User: How does a binder get a grip on a largely helical surface where greasy side chains sit among charged and polar ones? My target is a nuclear transport factor 2 family protein from an Acidimicrobiia bacterium, and my binder is a nanobody.

Target: MTDYSSQEANLDEFVDFFNARDLEAVRELLDAEVSAPFFGGNEAETVMQGIGELILAYPGIVVTRGELGDEPVVVAWIPGQQRVYRRMGYFRFTFIDDGENGDDPGAVDGELKIEHIDYSDEIDDGSLLVEEPDPADMAEWESWQEWDEGADD

Starting nanobody: QVKLEESGGGLVQAGGSLRLSCAASERTSSGYVTAWFRQAPGAEREFVAVIAGFIGKAYYADSVKGRFTISRDNAKVTVYLQMNNLKREDTAVYFCAVIVLDYSSKRVKISTYWGQGTQVTVSS

A model of the two together, with the target as the first chain:
């Protein structure tokens, strides 16, 4: 049995919830003491503040699954010129089994929580495999931009 | 709720500089960004720059990269836009916006608070 199947399932949910902007569900994937230097946080609430700010800074941001070697990762994409997604970078994840105090190293079928998130924006020609984002997600994002309408709310 | 006051606009010669300020009436504890937009006569409002409130990162429209810098004070209640090497096409009303994300519901709720706008006119 591979240790990655539970991690891949967690990251599949992360991708689905992030792209749906269901951030409460994203929060539930995090360990309470998650750390993420890119988001400037060392607990779930501050990491979620950073995720929210990333979405606000890049309103069209979407994520997809990727693999760095055999390691499952999440790849972030932002809208570029001419409505083409541009890869922002990728996130690597470390997990802990939430069903224990983090001390049960053999529990592969326990509920996994994200304990640490690292970010890299280095371009790697051969070791990072990515799923490409769906162009339809960009169109939905553009309809979300309330400040183009400005006045009424 | 959040009230914004822009200042620092005016008339400047091409190649000159201006510094805009955006003062917020209060901080928010939610995730937020502060952004500058601009609108020239007869045009749609366009994004200029944004700074993330908590993580502190800044992002710029391609048309202003290298010339404009967004920053904030230590108290995080005032955000600045330093505009250097101004060009005639930078002439516009500049609007400050604070954009707040609330994720306590199943769909995120975005609230945008706008300033009144400050005129920047670049003469050739």
């Amino acid at each position: 049995m591979t240790d990655y199947s539970s991690q891949e399932a967690n990251l599949d949910e992360f991708v689905d919830f992030f792209n749906a902007r269901d951030l409460e569900a994203v929060r539930e994937l995090l360990d309470a003491e998650v750390s993420a230097p890119f988001f400037g946080g060392n607990e779930a609430e501050t990491v979620m503040q950073g995720i929210g700010e990333l979405i606000l800074a890049y309103p069209g941001i979407v994520v997809t699954r990727g693999e760095l070697g055999d390691e499952p990762v999440v790849v972030a994409w932002i809208p570029g010129q001419q409505r083409v997604y541009r890869r922002m970078g990728y996130f690597r994840f470390t997990f802990i089994d939430d069903g224990e105090n983090g001390d049960d190293p053999g529990a592969v079928d326990g509920e996994l929580k994200i304990e640490h998130i690292d970010y890299s924006d280095e371009i790697d020609d051969g070791s990072l495999l990515v799923e490409e984002p769906d162009p339809a997600d960009m169109a939905e994002w553009e309809s979300w931009q309330e400040w183009d309408e400005g006045a009424d709310d | 709720q959040v009230k914004l006051e822009e200042s620092g606009g005016g008339l400047v010669q091409a190649g000159g500089s201006l510094r805009l300020s955006c003062a917020a009436s209060e901080r928010t504890s939610s995730g937020y960004v502060t952004a500058w937009f601009r609108q020239a006569p007869g045009a749609e409002r366009e994004f200029v720059a944004v700074i993330a409130g908590f993580i502190g990162k800044a992002y710029y429209a391609d048309s202003v990269k290298g010339r404009f810098t967004i920053s904030r004070d230590n108290a995080k209640v005032t955000v600045y836009l330093q505009m250097n090497n101004l060009k005639r096409e930078d002439t516009a009303v500049y609007f400050c916006a604070v954009i707040v994300l609330d994720y306590s519901s199943k769909r995120v709720k975005i609230s945008t608070y706008w300033g009144q706008g400050t005129q920047v006119t670049v003469s050739s």

Expert: It has to cover nonpolar patches without leaving buried polar groups short of partners. The structures and binding effects discussed here all come from computation, not from observation. Numbering runs sequentially along each chain, with no antibody scheme. Each mutant is compared with the parent, the best design so far, and replaces it only by improving on it.

User: What are V33I and R107W together likely to do to binding?

Expert: They are predicted to diminish it greatly. The parent's V33, in CDR1, rests against target E53, L56 and A57, while R107 in CDR3 has no lasting contact. The mutant has no reliable pose, so neither mutation can be singled out.

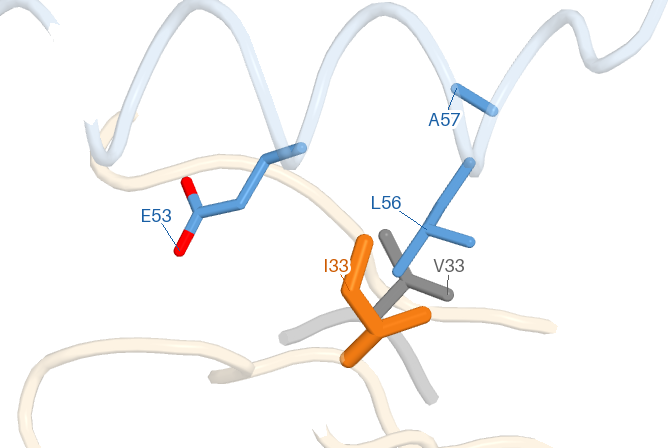
V33I beside target E53, L56 and A57, with the old side chain gray, the new one orange and target residues blue. Only one of the repeated predictions is pictured each time, with dashes for its possible hydrogen bonds; the description keeps to bonds found in a majority of the models.

User: Could V33S boost predicted binding?

Expert: No, it is predicted to reduce binding sharply, and again the binder cannot be placed with confidence. Serine trades valine's branched hydrocarbon for a small polar group, which probably covers target L56 and A57 poorly.

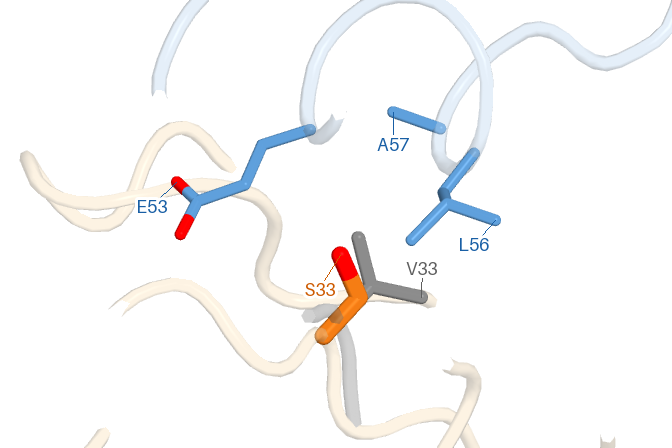
V33S laid onto the parent's pose, with target E53, L56 and A57.

User: What happens to affinity when G31A is introduced?

Expert: Predicted affinity rises, and this mutant becomes the parent. The CDR1 glycine only grazes target Q49, E53 and L56, whereas alanine settles against Q49 and G52. A glycine in a target helix leaves a shallow hollow, which the added methyl plausibly fills.

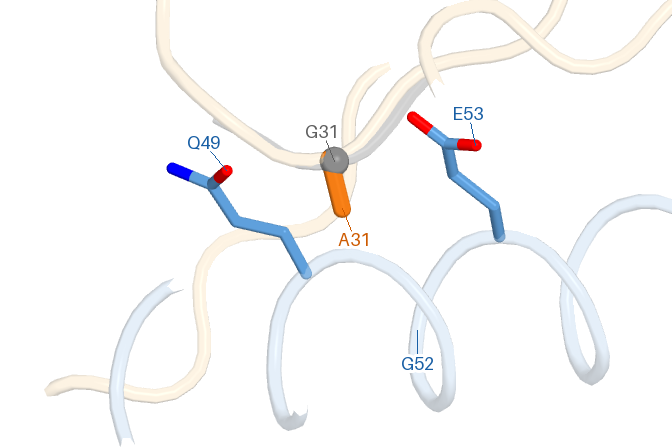
G31A with target Q49, G52 and E53.

User: What are Y32F and I110P likely to do?

Expert: They are expected to diminish binding. Y32 in CDR1 only brushes target E53 and L56 in this parent, while F32 makes a backbone hydrogen bond to E53. In CDR3, proline keeps isoleucine's contact with target L56 and adds W147, but binder Y103 loses target E24. The CDR3 loop may be disturbed, though the two mutations cannot be separated here.

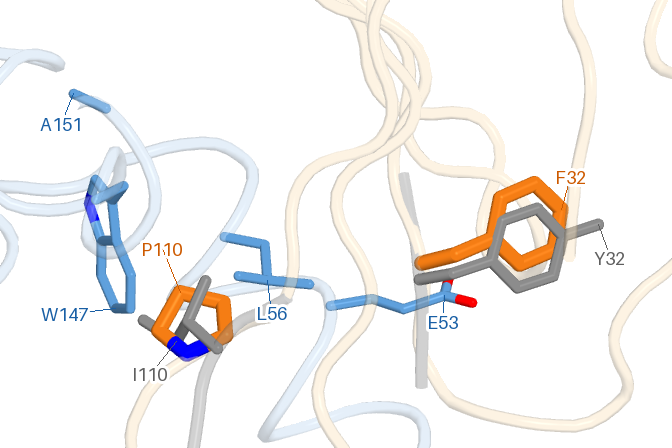
Y32F and I110P with target E53, L56, W147 and A151.

User: Could Y32I with I99V boost predicted binding?

Expert: No, the pair is expected to reduce it severely, leaving no trustworthy pose. The parent's Y32 and CDR3 residue I99 have only glancing contacts, both near target L56, so these do not explain the loss. Either residue might help support the binder's loops.

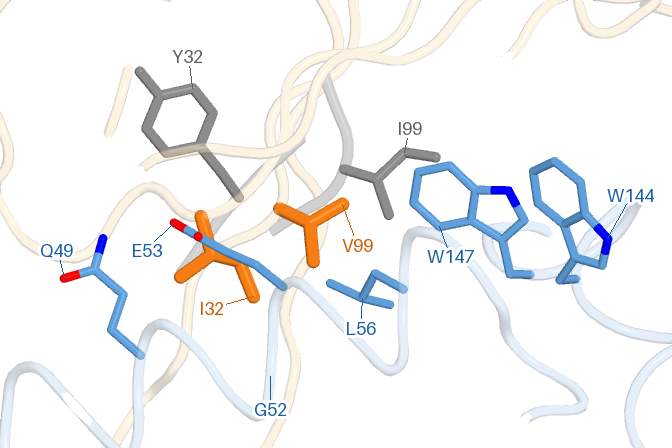
Y32I and I99V with target Q49, G52, E53, L56, W144 and W147.

User: What happens to affinity with K57R?

Expert: It is predicted to rise, so K57R is carried forward. The CDR2 lysine lies against target F38. Arginine keeps that contact and hydrogen-bonds to the F38 backbone, probably helped by its long reach and flat, donor-rich tip. Binder I110 also gains target W144, although hydrogen bonds from binder S29 to target Q49 and binder Y103 to target E45 disappear.

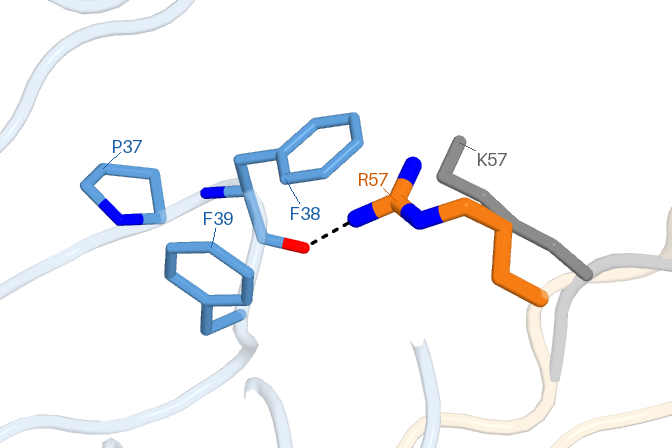
K57R with target P37, F38 and F39.

User: What are F54K and S111T likely to do to binding?

Expert: Very little is predicted to change, so the parent stays. F54 in CDR2 covers target G40, T46 and Q49. Lysine gives up G40 but keeps the others and the backbone hydrogen bond to E53, suggesting its hydrocarbon stem can partly stand in for the ring. In CDR3, T111 loses serine's faint touch on target D148, while framework D62 gains a hydrogen bond to target Q81.

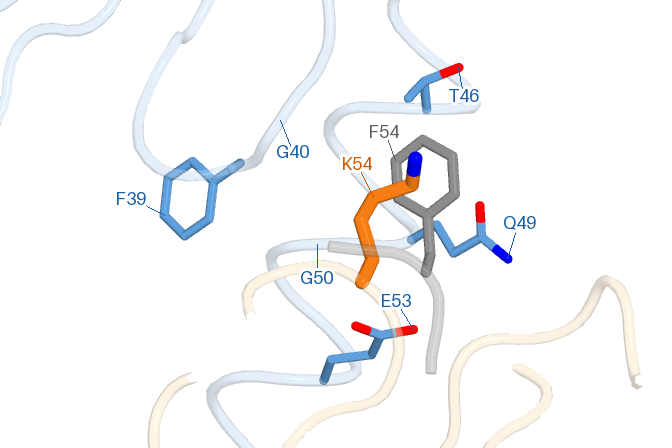
F54K with target F39, G40, T46, Q49, G50 and E53.

User: Could S104H boost predicted binding?

Expert: No, modelled binding stays level. Serine and histidine at this CDR3 position both just skim target E24, so the larger side chain finds no new partner.

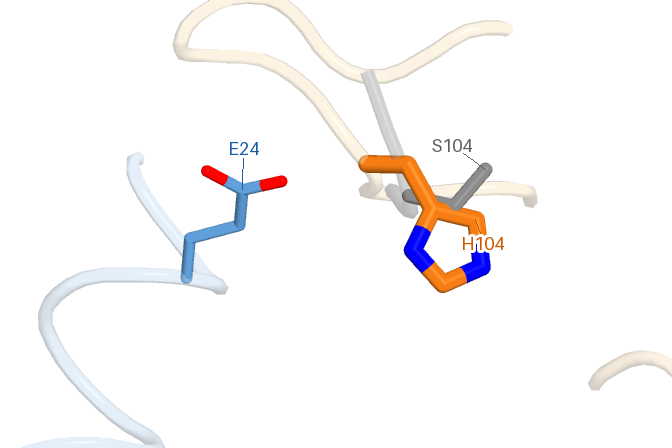
S104H with target E24.

User: What happens to affinity when G53R goes into the binder?

Expert: Predicted affinity falls. The CDR2 glycine scarcely meets target E53, while arginine forms a salt bridge and a backbone hydrogen bond with it. Other contacts appear too, but binder Y32 loses its bond to E53, F54 leaves target T46, and R57 loses its bond to target F38. Making room for arginine seems to cost more than the charge pair returns.

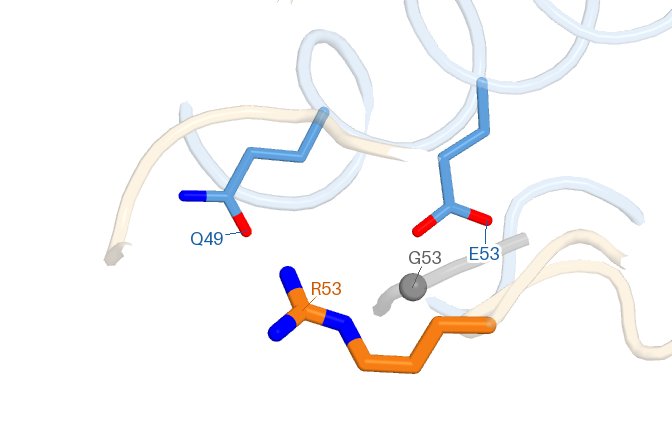
G53R with target Q49 and E53.

User: What are F54L and S105G likely to do?

Expert: They are predicted to enhance binding, and both pass into the parent. Leucine keeps phenylalanine's contacts with target G40, T46 and Q49 and its backbone bond to E53. In CDR3, G105 grazes target E24 just as serine does. Binder A52 and I55 actually lose contacts, so the contacts do not explain the gain, and neither mutation can take sole credit.

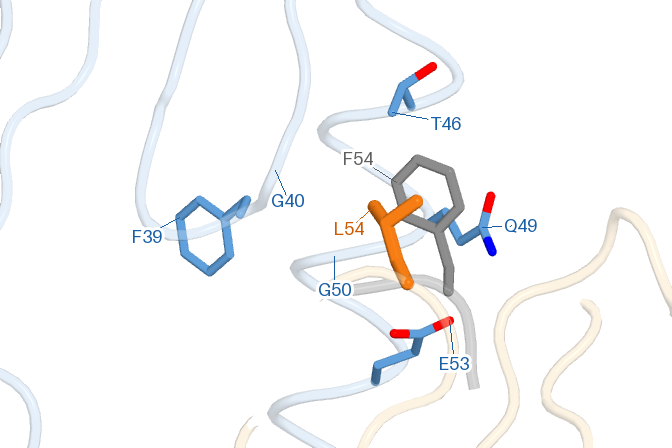
F54L with target F39, G40, T46, Q49, G50 and E53.

User: Could S29T boost predicted binding?

Expert: No, it is expected to stay about the same. Both small hydroxyl-bearing residues sit at the CDR1 rim of the interface, in only marginal contact with target Q49.

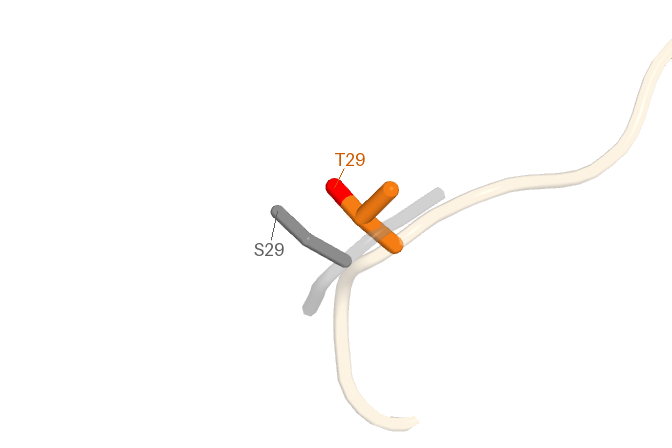
S29T, with no target residue close enough to be drawn.

User: What happens to affinity with Y59W?

Expert: It is expected to fall. Tryptophan keeps the CDR2 tyrosine's contacts with target A57 and Y58 and adds a hydrogen bond to Y58. Binder A52 and I55 regain contacts, but Y32 and R57 lose their bonds to target E53 and F38, and L54 leaves target G40. The larger ring may push its neighbors out of position.

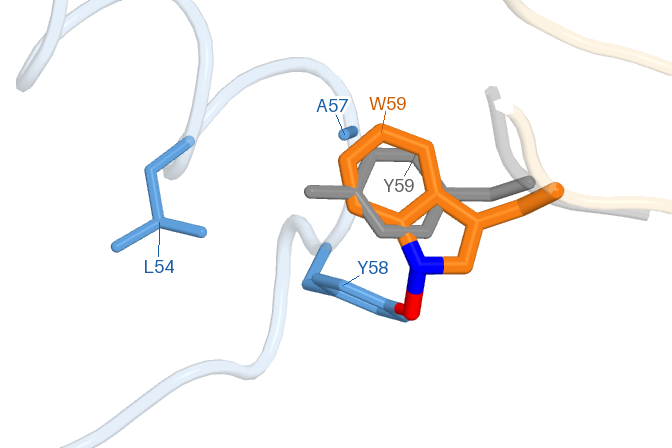
Y59W with target L54, A57 and Y58.

User: What are K106G and S111T likely to do to binding?

Expert: Likely nothing much, so neither is kept. Neither CDR3 position holds a steady contact in the parent, and T111 still has none. G106 makes a backbone hydrogen bond to target E24 and binder F47 reaches target W144, without a clear predicted benefit.

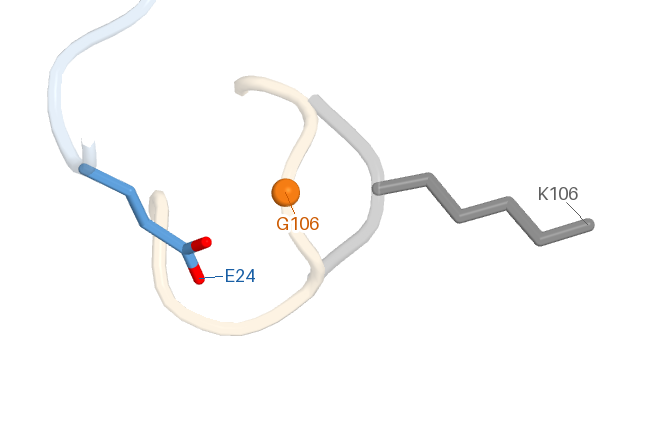
K106G with target E24.

User: Could S29I boost predicted binding?

Expert: No, it is expected to reduce binding drastically, and no dependable pose emerges. Serine's slight contact with target Q49 cannot account for that. Since threonine is tolerated, CDR1 may need a small or hydroxyl-bearing residue here to hold its shape.

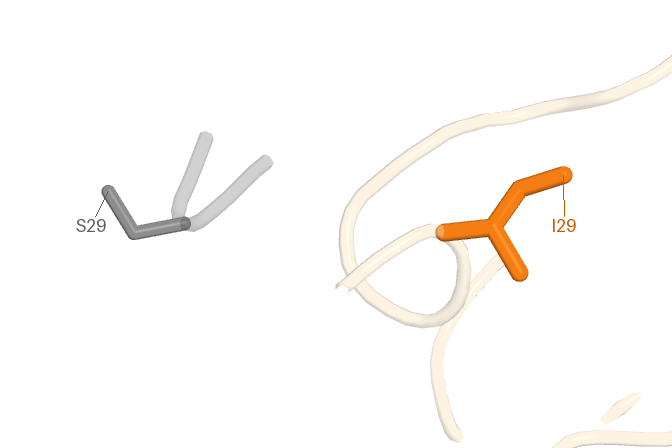
S29I laid onto the parent's pose, with no target residue close enough to be drawn.

User: What happens to affinity when Y103V and I110A are introduced?

Expert: Predicted affinity falls steeply. The parent's Y103 spreads over target L23, E24 and M48 and hydrogen-bonds to E45, whereas valine holds on to none of them. A110 touches target W147 in place of isoleucine's L56. Both mutations strip CDR3 of nonpolar contact, so either could contribute.

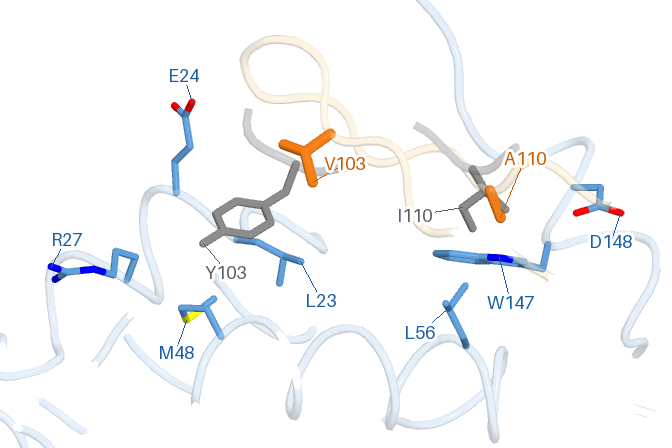
Y103V and I110A with target L23, E24, R27, M48, L56, W147 and D148.

User: What's L101Y likely to do?

Expert: It is predicted to diminish binding greatly. At this CDR3 position, tyrosine meets the same target residues as leucine: L23, G52, I55 and L56. Despite some new contacts elsewhere, binder R57 loses its bond to target F38, Y59 leaves target A57, and V108 leaves target R21. The nonpolar hollow probably fits leucine closely, so a longer ring with a polar tip unseats the binder.

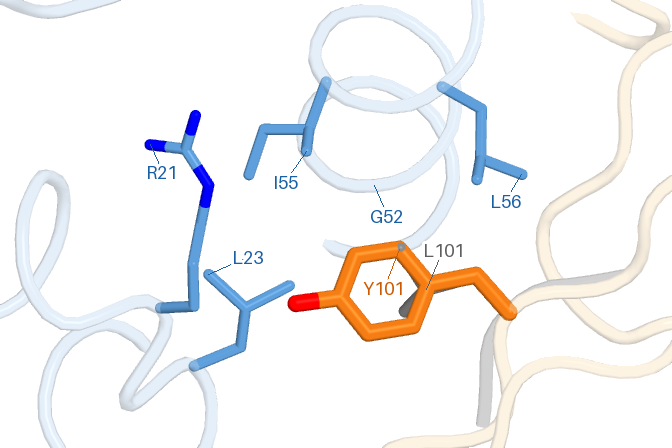
L101Y with target R21, L23, G52, I55 and L56.

User: Could I110P alone boost predicted binding?

Expert: No, computed binding drops sharply. Isoleucine's contact with target L56 vanishes and the pose moves. Binder I55 gains contacts, but R57, Y59 and V108 suffer the same losses as with L101Y. Proline does reach L56 alongside Y32F in the earlier parent, yet both mutants fare poorly, suggesting that its constrained backbone or shorter reach suits CDR3 badly.

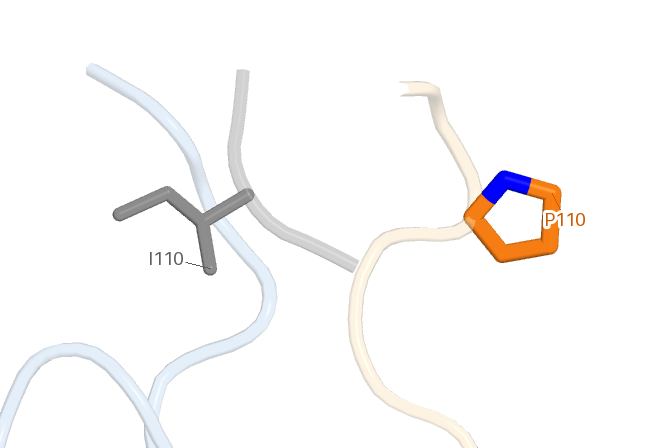
I110P with the parent laid onto the new pose and no target residue close enough to be drawn.

User: What happens to affinity with A31S?

Expert: Predicted affinity holds steady, so alanine stays. Serine keeps the contacts with target Q49 and G52, adds E53, and hydrogen-bonds to the Q49 backbone. That bond may only repay the cost of taking the hydroxyl out of water.

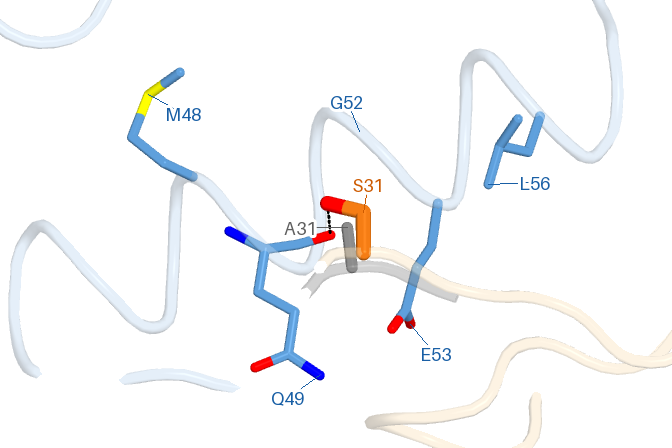
A31S with target M48, Q49, G52, E53 and L56.

User: Which design comes out best overall?

Expert: The one carrying G31A, F54L, K57R and S105G. It is predicted to bind far better than the start, and its interface is modelled with confidence.

Final nanobody: QVKLEESGGGLVQAGGSLRLSCAASERTSSAYVTAWFRQAPGAEREFVAVIAGLIGRAYYADSVKGRFTISRDNAKVTVYLQMNNLKREDTAVYFCAVIVLDYSGKRVKISTYWGQGTQVTVSS

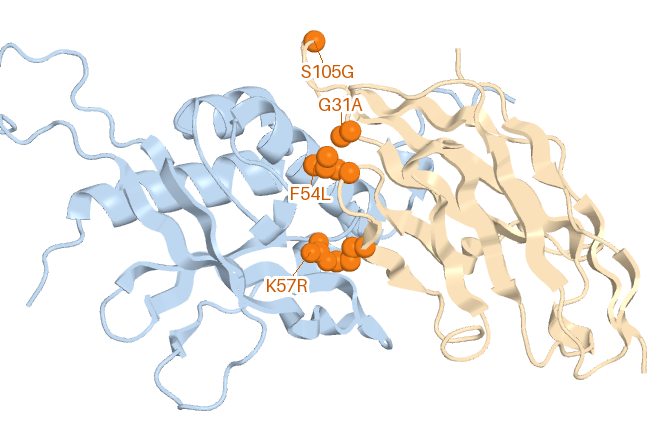
The final complex, with the target pale blue, the binder pale orange and side chains that differ from the start as orange spheres.

User: So what does this target want from a binder?

Expert: The predictions favor close-fitting cover of the target helix from Q49 to A57. On the binder, that means alanine or serine at 31, valine at 33, leucine at 101 and isoleucine at 110, with the backbones of residues 32, 53 and 54 hydrogen-bonding to target E53.

On one flank they favor arginine at binder position 57 against target F38 and tyrosine at 59 over target A57 and Y58. Position 54 appears more forgiving, with leucine in the best design. On the other flank, binder Y103 spans target L23, E24 and M48 and bonds to E45, though it is only ever changed together with I110.

They argue against extra bulk at binder positions 53, 59 and 101, serine at 33, isoleucine at 29 and proline at 110. A new hydrogen bond or salt bridge is no guarantee of a predicted gain, especially when established contacts are lost to make room for it.